# Swapping residues in a nanobody against an isochorismatase-like protein

The starting design is a 120-residue nanobody (VHH) that rests all three of its CDR loops on the target, an isochorismatase-like domain-containing protein, possibly represented by just one domain. The complexes are computer models, so every structure and binding outcome here is predicted rather than measured.

Target sequence: MTSTTLREISTLPTTPAALSDATVILVDYQNTYTRGVMELDGWEAALDEAATLLARARSEGATVIHVMHDGGEGSPYDLQQDIGRIHERVAPAPGEEVVVKTAPNSFVGTRLGELVDAAGHQDVVVAGFMTHMCVTFTAEGAFLRGNSPTVVAAACATRPLPSVAGPVTAAEQHRAALATIGDLYAVVVGTAAELG

Starting nanobody: EVQLVESGGGLVQAGGSLRLSCAASGFKYTYLFKYWYRQAPGKEREWVAAIILDIFTDYADSVKGRFTISRDNSKNTVYLQMNSLKPEDTAVYYCNVQRLLGDTDVEEYWGQGTQVTVSS

The predicted pose of the binder on its target:
């Protein structure tokens, strides 16, 4: 038994983005999340799916934008070190923009909005790390801008976190974040194969 | 380019009702911040109603309980249902839509307005 979503109440679209008419935003696929203090549950499977999404995006003419988080010198997000680099599985190609951010919402303080508008598509595809954080807030950012975001669930991952109501497993965090995103901000698909 | 066209204004007796429409064309984006304003002769434009994120509504105290803002995204149209109209509601009514561009910047459009006249 589940409640009616805000998207349903508002009669917002249920059709996912088509890659031939979309901008694909790959969020924070950095080595940060593949080892050490920030290692995510399921990061390898998420990168496999992200690589599939990226290959489809390139072959079908989507505009591809990579986003990476800069946490500064010595942090897990130190862009001067290997730990902060974009993972090789989704390495940027010539002609694909790379946007550096310092907040979870990729549009805050960056030129991402200008790049998305220049690409000319209302639809955006969002995938990345972490499901509950930068993916969620970037999907909200796109939604508030009037874009139509689609999130690819299998290309996202997160980690277990403590809470005042008891600890949350990575699986619980991931599902709850996807439910939050899908309640209002985006169409959520299981895999890249479900994109048009 | 986005264009907004208001309609549904006219002359109505006190106690009557009108439904204003604001039809949008050329929308490339979803403008999630939708408003109605009004301006009476010799007065400053004042906010009347808002629908935010297509869900959350709010109203000026002077119209609360009498006016209802709504929208139909399939028609790219914003509505203002005005009931129990009073002579004080006489004004030109404008629709306004906005989307966020960044931290502090918005992209907004205004309609040209529709006249509402409430006779006693």
């Amino acid at each position: 038994m589940t409640s009616t979503t805000l998207r349903e109440i508002s009669t917002l679209p249920t059709t996912p983005a088509a890659l031939s008419d979309a901008t694909v935003i790959l969020v924070d696929y950095q080595n940060t999340y593949t080892r050490g203090v920030m290692e995510l549950d399921g990061w390898e499977a998420a990168l496999d799916e992200a690589a599939t999404l990226l290959a489809r995006a390139r072959s079908e003419g989507a505009t591809v934008i990579h986003v990476m988080h800069d946490g500064g010198e010595g942090s897990p997000y130190d862009l001067q070190q290997d730990i902060g680099r974009i993972h090789e599985r989704v390495a940027p190609a010539p002609g694909e923009e790379v946007v550096v951010k310092t907040a979870p919402n990729s549009f805050v303080g960056t030129r991402l909005g200008e790049l998305v508008d220049a690409a000319g598509h209302q639809d955006v595809v969002v995938a990345g790390f972490m499901t509950h954080m930068c993916v969620t807030f970037t999907a909200e950012g796109a939604f508030l801008r009037g874009n139509s975001p689609t999130v690819v669930a299998a290309a996202c991952a997160t980690r277990p976190l403590p809470s005042v109501a008891g600890p949350v497993t990575a699986a619980e965090q991931h599902r709850a974040a996807l439910a939050t995103i899908g309640d209002l901000y985006a169409v959520v698909v299981g895999t890249a194969a479900e994109l048009g | 380019e986005v264009q907004l066209v208001e309609s549904g204004g006219g002359l109505v007796q006190a106690g009557g009702s009108l439904r204003l429409s604001c039809a949008a064309s050329g929308f490339k984006y979803t403008y999630l911040f939708k408003y109605w304003y009004r301006q009476a002769p010799g007065k400053e434009r004042e906010w009347v109603a808002a629908i935010i994120l297509d869900i959350f509504t709010d109203y000026a105290d002077s119209v609360k309980g009498r006016f209802t803002i709504s929208r139909d995204n399939s028609k790219n149209t914003v509505y203002l249902q005005m009931n129990s109209l009073k002579p004080e509601d006489t004004a030109v009514y404008y629709c306004n839509v906005q989307r966020l561009l960044g931290d502090t910047d918005v992209e907004e459009y205004w309609g040209q307005g529709t006249q509402v006249t409430v006779s006693s």

Numbering is sequential along each chain, not by an antibody scheme. CDR1 and CDR3 gather around the target's helical F143, L144 and R145, the loop residue G146 just beyond them, and nearby D117, G120 and Q122. CDR2 and the binder's framework residue R71 reach the target's N-terminal helix, which holds L6 and S10. Each mutant is built on the running best and compared with it.

## K28Y

Is K28Y likely to strengthen binding?

Prediction: No, it probably weakens it. In CDR1, K28 lies against the target's G120 and hydrogen-bonds to its backbone. The mutant has no reliable pose, so tyrosine's contacts are unknown, but a bulky ring may fit poorly beside this loop. The starting design stays the running best.

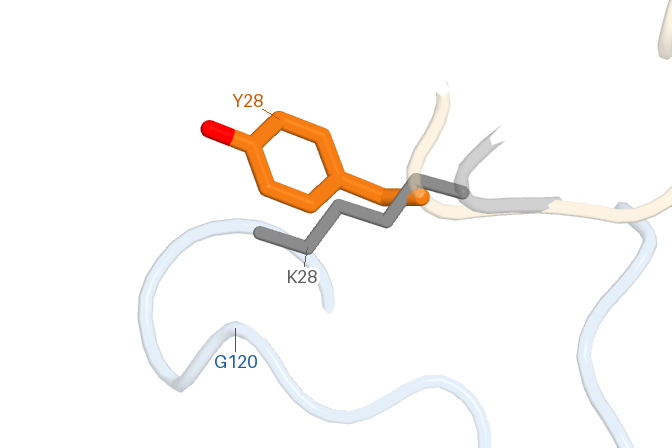
K28Y beside the target's G120, with the old side chain gray, the new one orange and target residues blue. The close-ups each come from a single predicted structure, whose polar contacts are dashed; the text counts only contacts that most of the models share.

## R99I

R99I: keep or toss, binding-wise?

Prediction: Toss; modelled binding worsens sharply. In CDR3, R99 forms a salt bridge with the target's D117. It also lies against the target's R145, despite their like charges, and hydrogen-bonds to that residue's backbone. Isoleucine's side chain offers neither charge nor hydrogen bonds, which may be why the mutant finds no convincing pose.

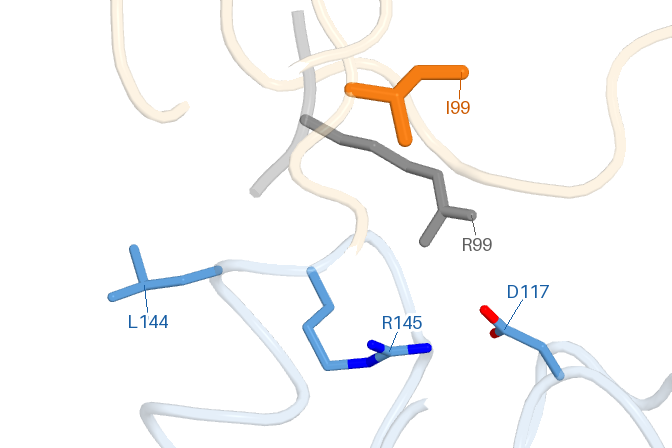
R99I with the target's D117, L144 and R145.

## Y29D

Would Y29D make the binder better?

Prediction: Probably not; it looks much worse. Y29 in CDR1 hydrogen-bonds to the target's D117 and rests on G146. The mutant cannot be placed with confidence. Aspartate gives up the ring and brings a negative charge toward an acidic partner, and either could hurt. Y29 stays.

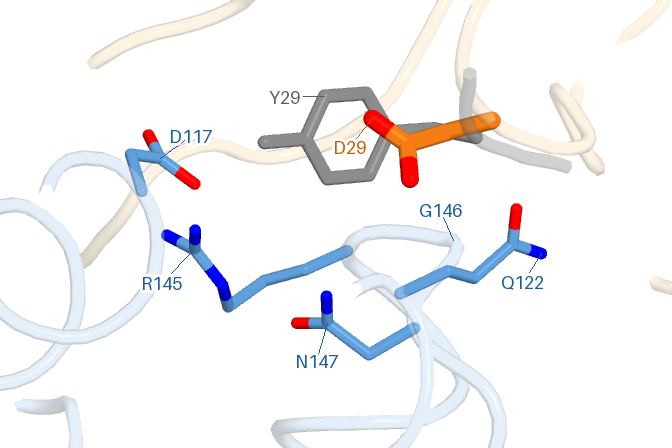
Y29D among the target's D117, Q122, R145, G146 and N147.

## T30H and L101E

Do T30H and L101E improve binding, or are they a liability?

Prediction: Together they are a liability. T30 in CDR1 hydrogen-bonds to the target's Q122 and sits on G146, backbone bonded to backbone. L101 in CDR3 bonds to the target's R145 through its own backbone. Glutamate might seem a natural partner for that arginine, but no dependable pose emerges to show such pairing or to single out either swap. Both are dropped.

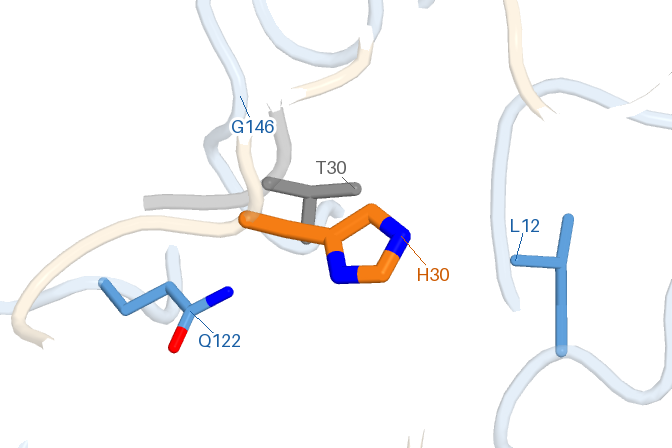
T30H near the target's L12, Q122 and G146.

## F33W

What does F33W do to the interaction with the target?

Prediction: It is expected to tighten the interaction. F33 in CDR1 only grazes the target's L144, and so does W33, so the contacts do not explain the gain. A larger ring might help shape the binder's own loop. This mutant becomes the running best.

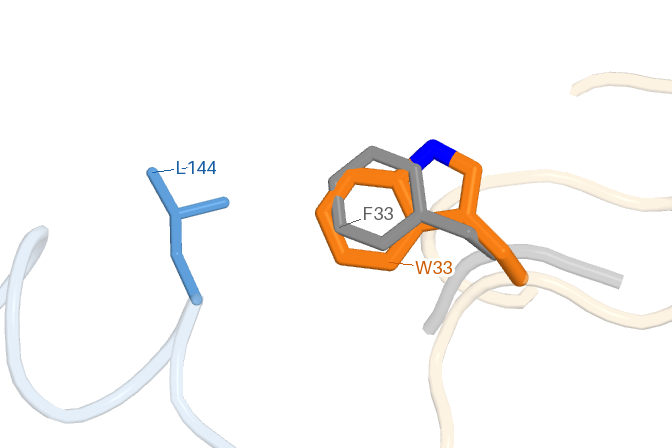
F33W next to the target's L144.

## T30N, L32P and I55V

What is the binding consequence of combining T30N, L32P and I55V?

Prediction: Enhanced binding in the model. In CDR1, N30 keeps threonine's backbone bond and packing with the target's G146 but loses the bond to Q122. L32 lay on the target's F143 and L144, whereas P32 lies on L144 and G146. In CDR2, I55 pressed on the target's L6 and L184, while the smaller V55 only brushes them and S10.

Elsewhere, the binder's W33 now settles onto the target's L144, and Y29 onto D117 and Q122. Proline restricts the backbone and may hold CDR1 in a useful shape, though no single swap can take the credit. All three join the running best.

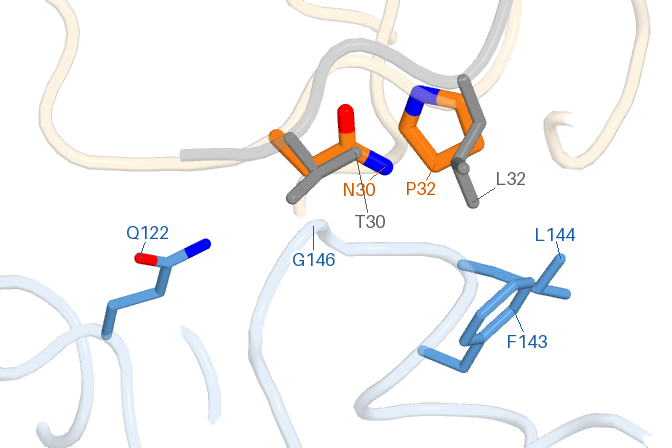
T30N and L32P with the target's Q122, F143, L144 and G146.

## W33F and L53F

Are W33F and L53F likely to strengthen binding?

Prediction: No, they probably weaken it greatly. F33 rests on the target's L144 as W33 did. In CDR2, L53 contacts the target's F143, and F53 reaches L144 as well. Meanwhile the binder's Y29 stops packing on the target's D117, and its D103 leaves V108.

Undoing the earlier tryptophan gain plausibly contributes, and a ring at 53 may crowd the patch, but the contacts do not clearly account for so large a drop. Neither swap is kept.

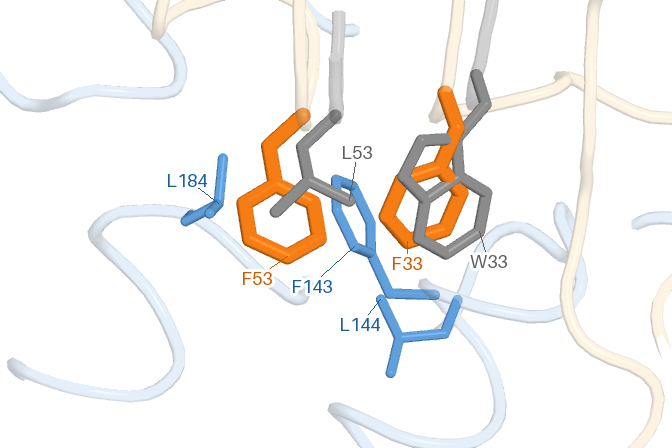
L53F and W33F around the target's F143, L144 and L184.

## K28T and D54Q

K28T with D54Q: keep or toss?

Prediction: Keep; computed binding improves. K28 by now only skims the target's G120 and Q122, whereas T28 bonds to Q122 through its own backbone. In CDR2, D54 trades a backbone bond to the target's S10 for Q54's packing on L12 and F143. A longer, uncharged side chain may suit those hydrophobic residues better.

CDR1's other contacts shift too. The binder's F27 gains contact with the target's G120, and N30 gains hydrogen bonds to Q122 and S148. N30 no longer packs on G146, nor Y29 on D117 and Q122. The pair shares the credit and enters the running best.

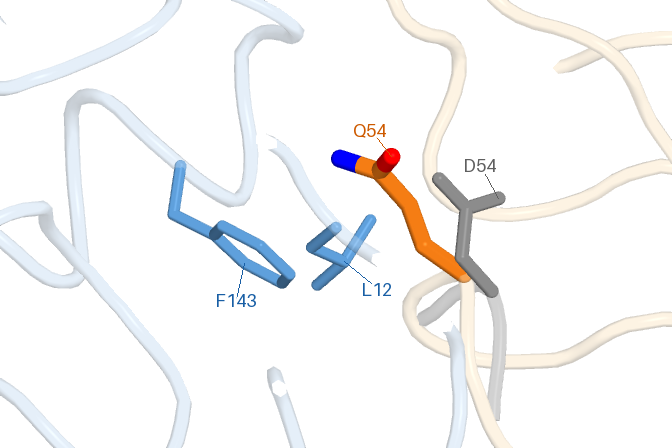
D54Q beside the target's L12 and F143.

## P32E, Q54D and D103Y

Would P32E, Q54D and D103Y make the binder better?

Prediction: Probably not; it looks far worse, and the pose is uncertain. P32 had covered the target's L144 and G146, Q54 its L12 and F143, and D103 in CDR3 its V108. Placing acids at 32 and 54, next to hydrophobic surface, could be costly, but the tyrosine's part cannot be separated out. All three are discarded.

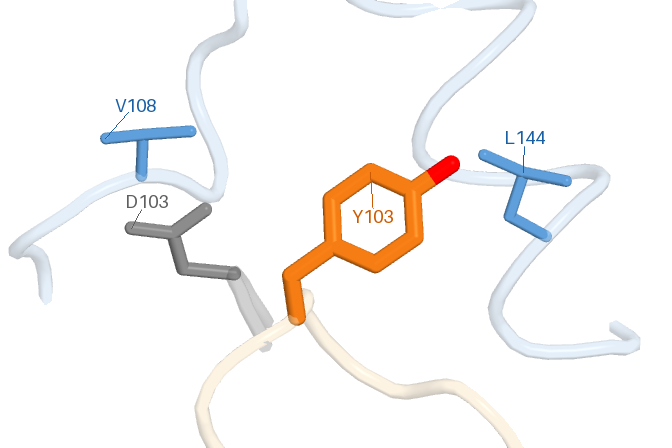
D103Y near the target's V108 and L144, with the mutant laid onto the earlier design's pose.

## N30H and P32V

Do N30H and P32V improve binding, or are they a liability?

Prediction: The pair looks like a liability. H30 preserves the bonds to the target's Q122 and G146 and adds packing on Q122, but loses S148. V32 contacts the target's F143 and L144 in place of L144 and G146. The binder's T28 also loses its bond to Q122, and W33 its packing on L144, suggesting a less well seated CDR1. N30 and P32 remain.

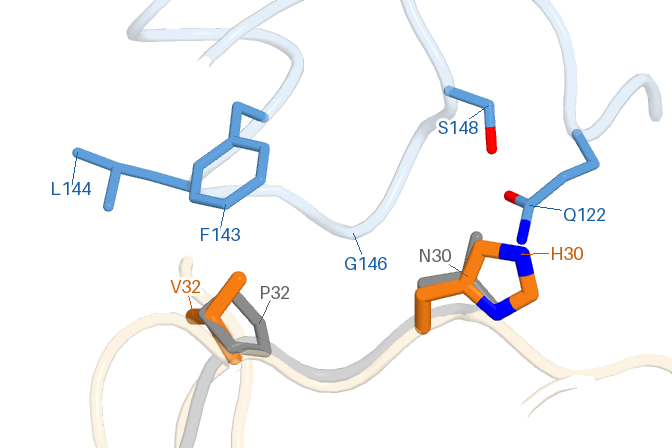
N30H and P32V with the target's Q122, F143, L144, G146 and S148.

## R99K and D103S

What do R99K and D103S do to the interaction?

Prediction: They are expected to loosen it greatly, and no trustworthy pose results. Lysine keeps the positive charge but lacks arginine's broad, flat tip, which may be needed to engage the target's D117 and the R145 backbone at once. Replacing D103, which lay on the target's V108, could also contribute. The running best is unchanged.

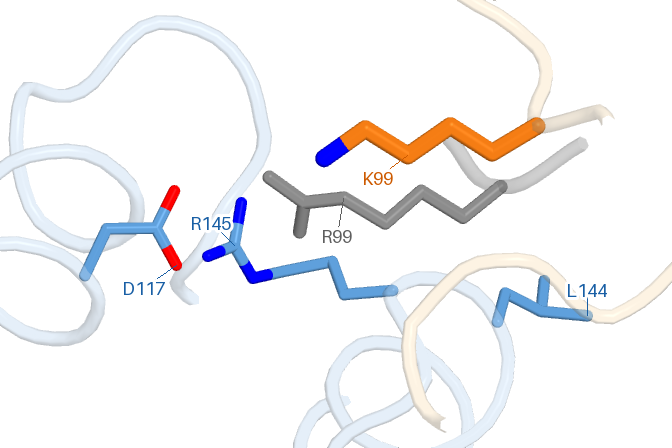
R99K by the target's D117, L144 and R145, with the mutant overlaid on the earlier design's pose.

## N30R and Q54N

What is the binding consequence of N30R with Q54N?

Prediction: Reduced binding in the model. R30 holds the backbone bond to the target's G146 and reaches P13, but gives up asparagine's bonds to Q122 and S148. The shorter N54 retains the target's L12 and makes a backbone bond to S10, but loses F143. The binder's T28 also releases Q122. Arginine may be too long for its site and asparagine too short for the other, and neither is carried forward.

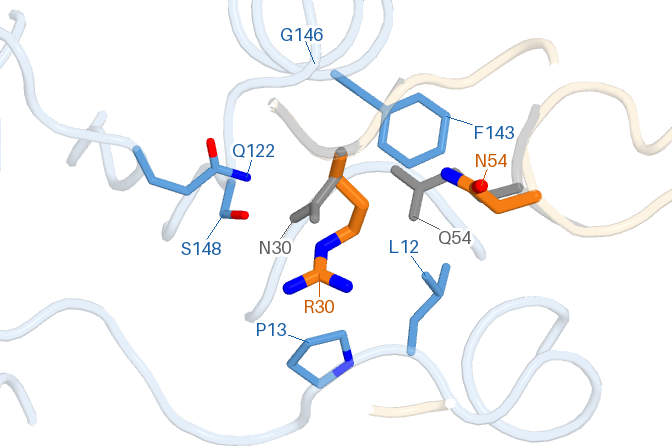
N30R and Q54N among the target's L12, P13, Q122, F143, G146 and S148.

## F27M, P32V and R99Y

Are F27M, P32V and R99Y likely to strengthen binding?

Prediction: No, they probably weaken it severely. The swaps remove CDR1's ring from the target's G120 and H121, the proline from L144 and G146, and the arginine from D117. No credible pose shows what takes their place. Given R99I, the lost arginine could be enough, though the others may add to it. All are dropped.

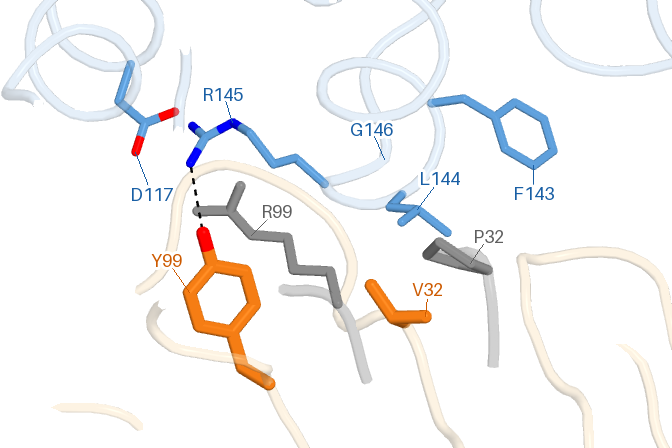
P32V and R99Y with the target's D117, F143, L144, R145 and G146.

## R99N

R99N: keep or toss?

Prediction: Toss; computed binding falls steeply, with no settled pose. Asparagine can hydrogen-bond, but it is short and neutral, so it cannot replace the salt bridge to the target's D117. Polarity alone seems insufficient here, even though the swap removes a like charge beside the target's R145.

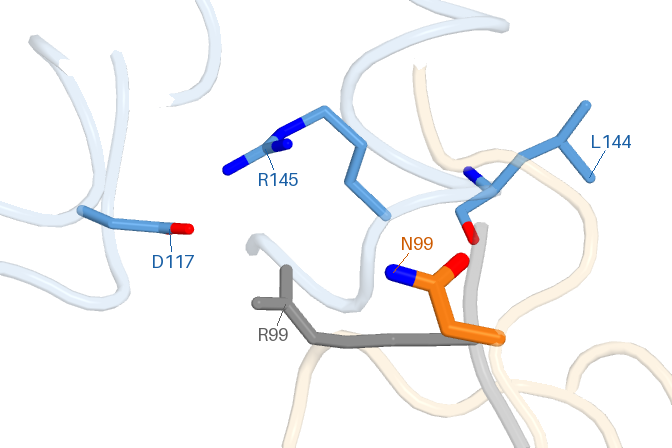
R99N near the target's D117, L144 and R145, with the mutant placed on the earlier design's pose.

## T28N, V55A and L101G

Would T28N, V55A and L101G make the binder better?

Prediction: Probably not; it looks about the same. N28 and G101 preserve the bonds to the target's Q122 and R145, which come from the binder's backbone and so may depend little on these side chains. V55 had come to rest on the target's L6 and S10, while A55 only skims S10 and L184. The binder's D103 trades packing on the target's V108 for a bond to the G109 backbone. Small gains and losses may cancel, and the running best stands.

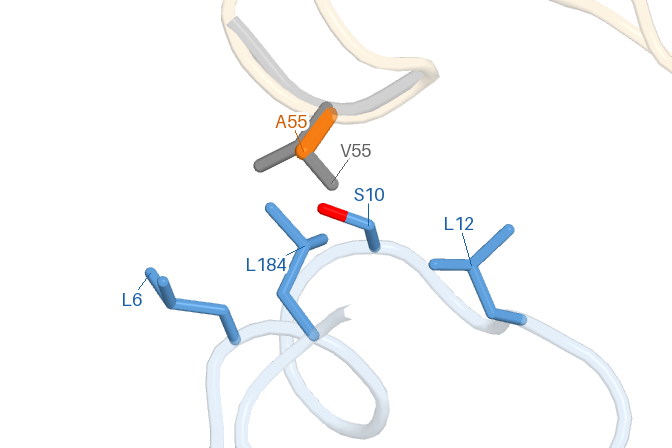
V55A with the target's L6, S10, L12 and L184.

## The resulting design

The overall best carries K28T, T30N, L32P, F33W, D54Q and I55V. It has a confidently modelled interface and is predicted to bind far better than the start.

Its sequence: EVQLVESGGGLVQAGGSLRLSCAASGFTYNYPWKYWYRQAPGKEREWVAAIILQVFTDYADSVKGRFTISRDNSKNTVYLQMNSLKPEDTAVYYCNVQRLLGDTDVEEYWGQGTQVTVSS

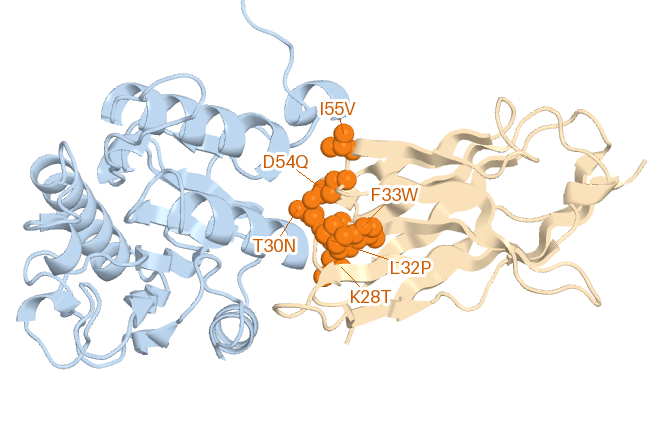
The whole final complex, with the target pale blue, the binder pale orange and side chains that differ from the start as orange spheres.

## What this target wants

The predictions most clearly favor the binder's R99 and Y29, both engaging the target's D117. Around the target's F143, L144 and G146, they favor tryptophan at binder position 33 and, on evidence from combined swaps, proline at 32, leucine at 53 and neutral glutamine at 54. A compact polar asparagine at 30 links the target's Q122 and S148.

Binder positions 28 and 101 bond through their backbones and appear to accept smaller neutral side chains, while 55 seems to need little bulk. The predictions argue against replacing R99, against tyrosine at 28 and against aspartate at 29. More tentatively, they disfavor acids at 32 and 54, large side chains at 30 and a ring at 53.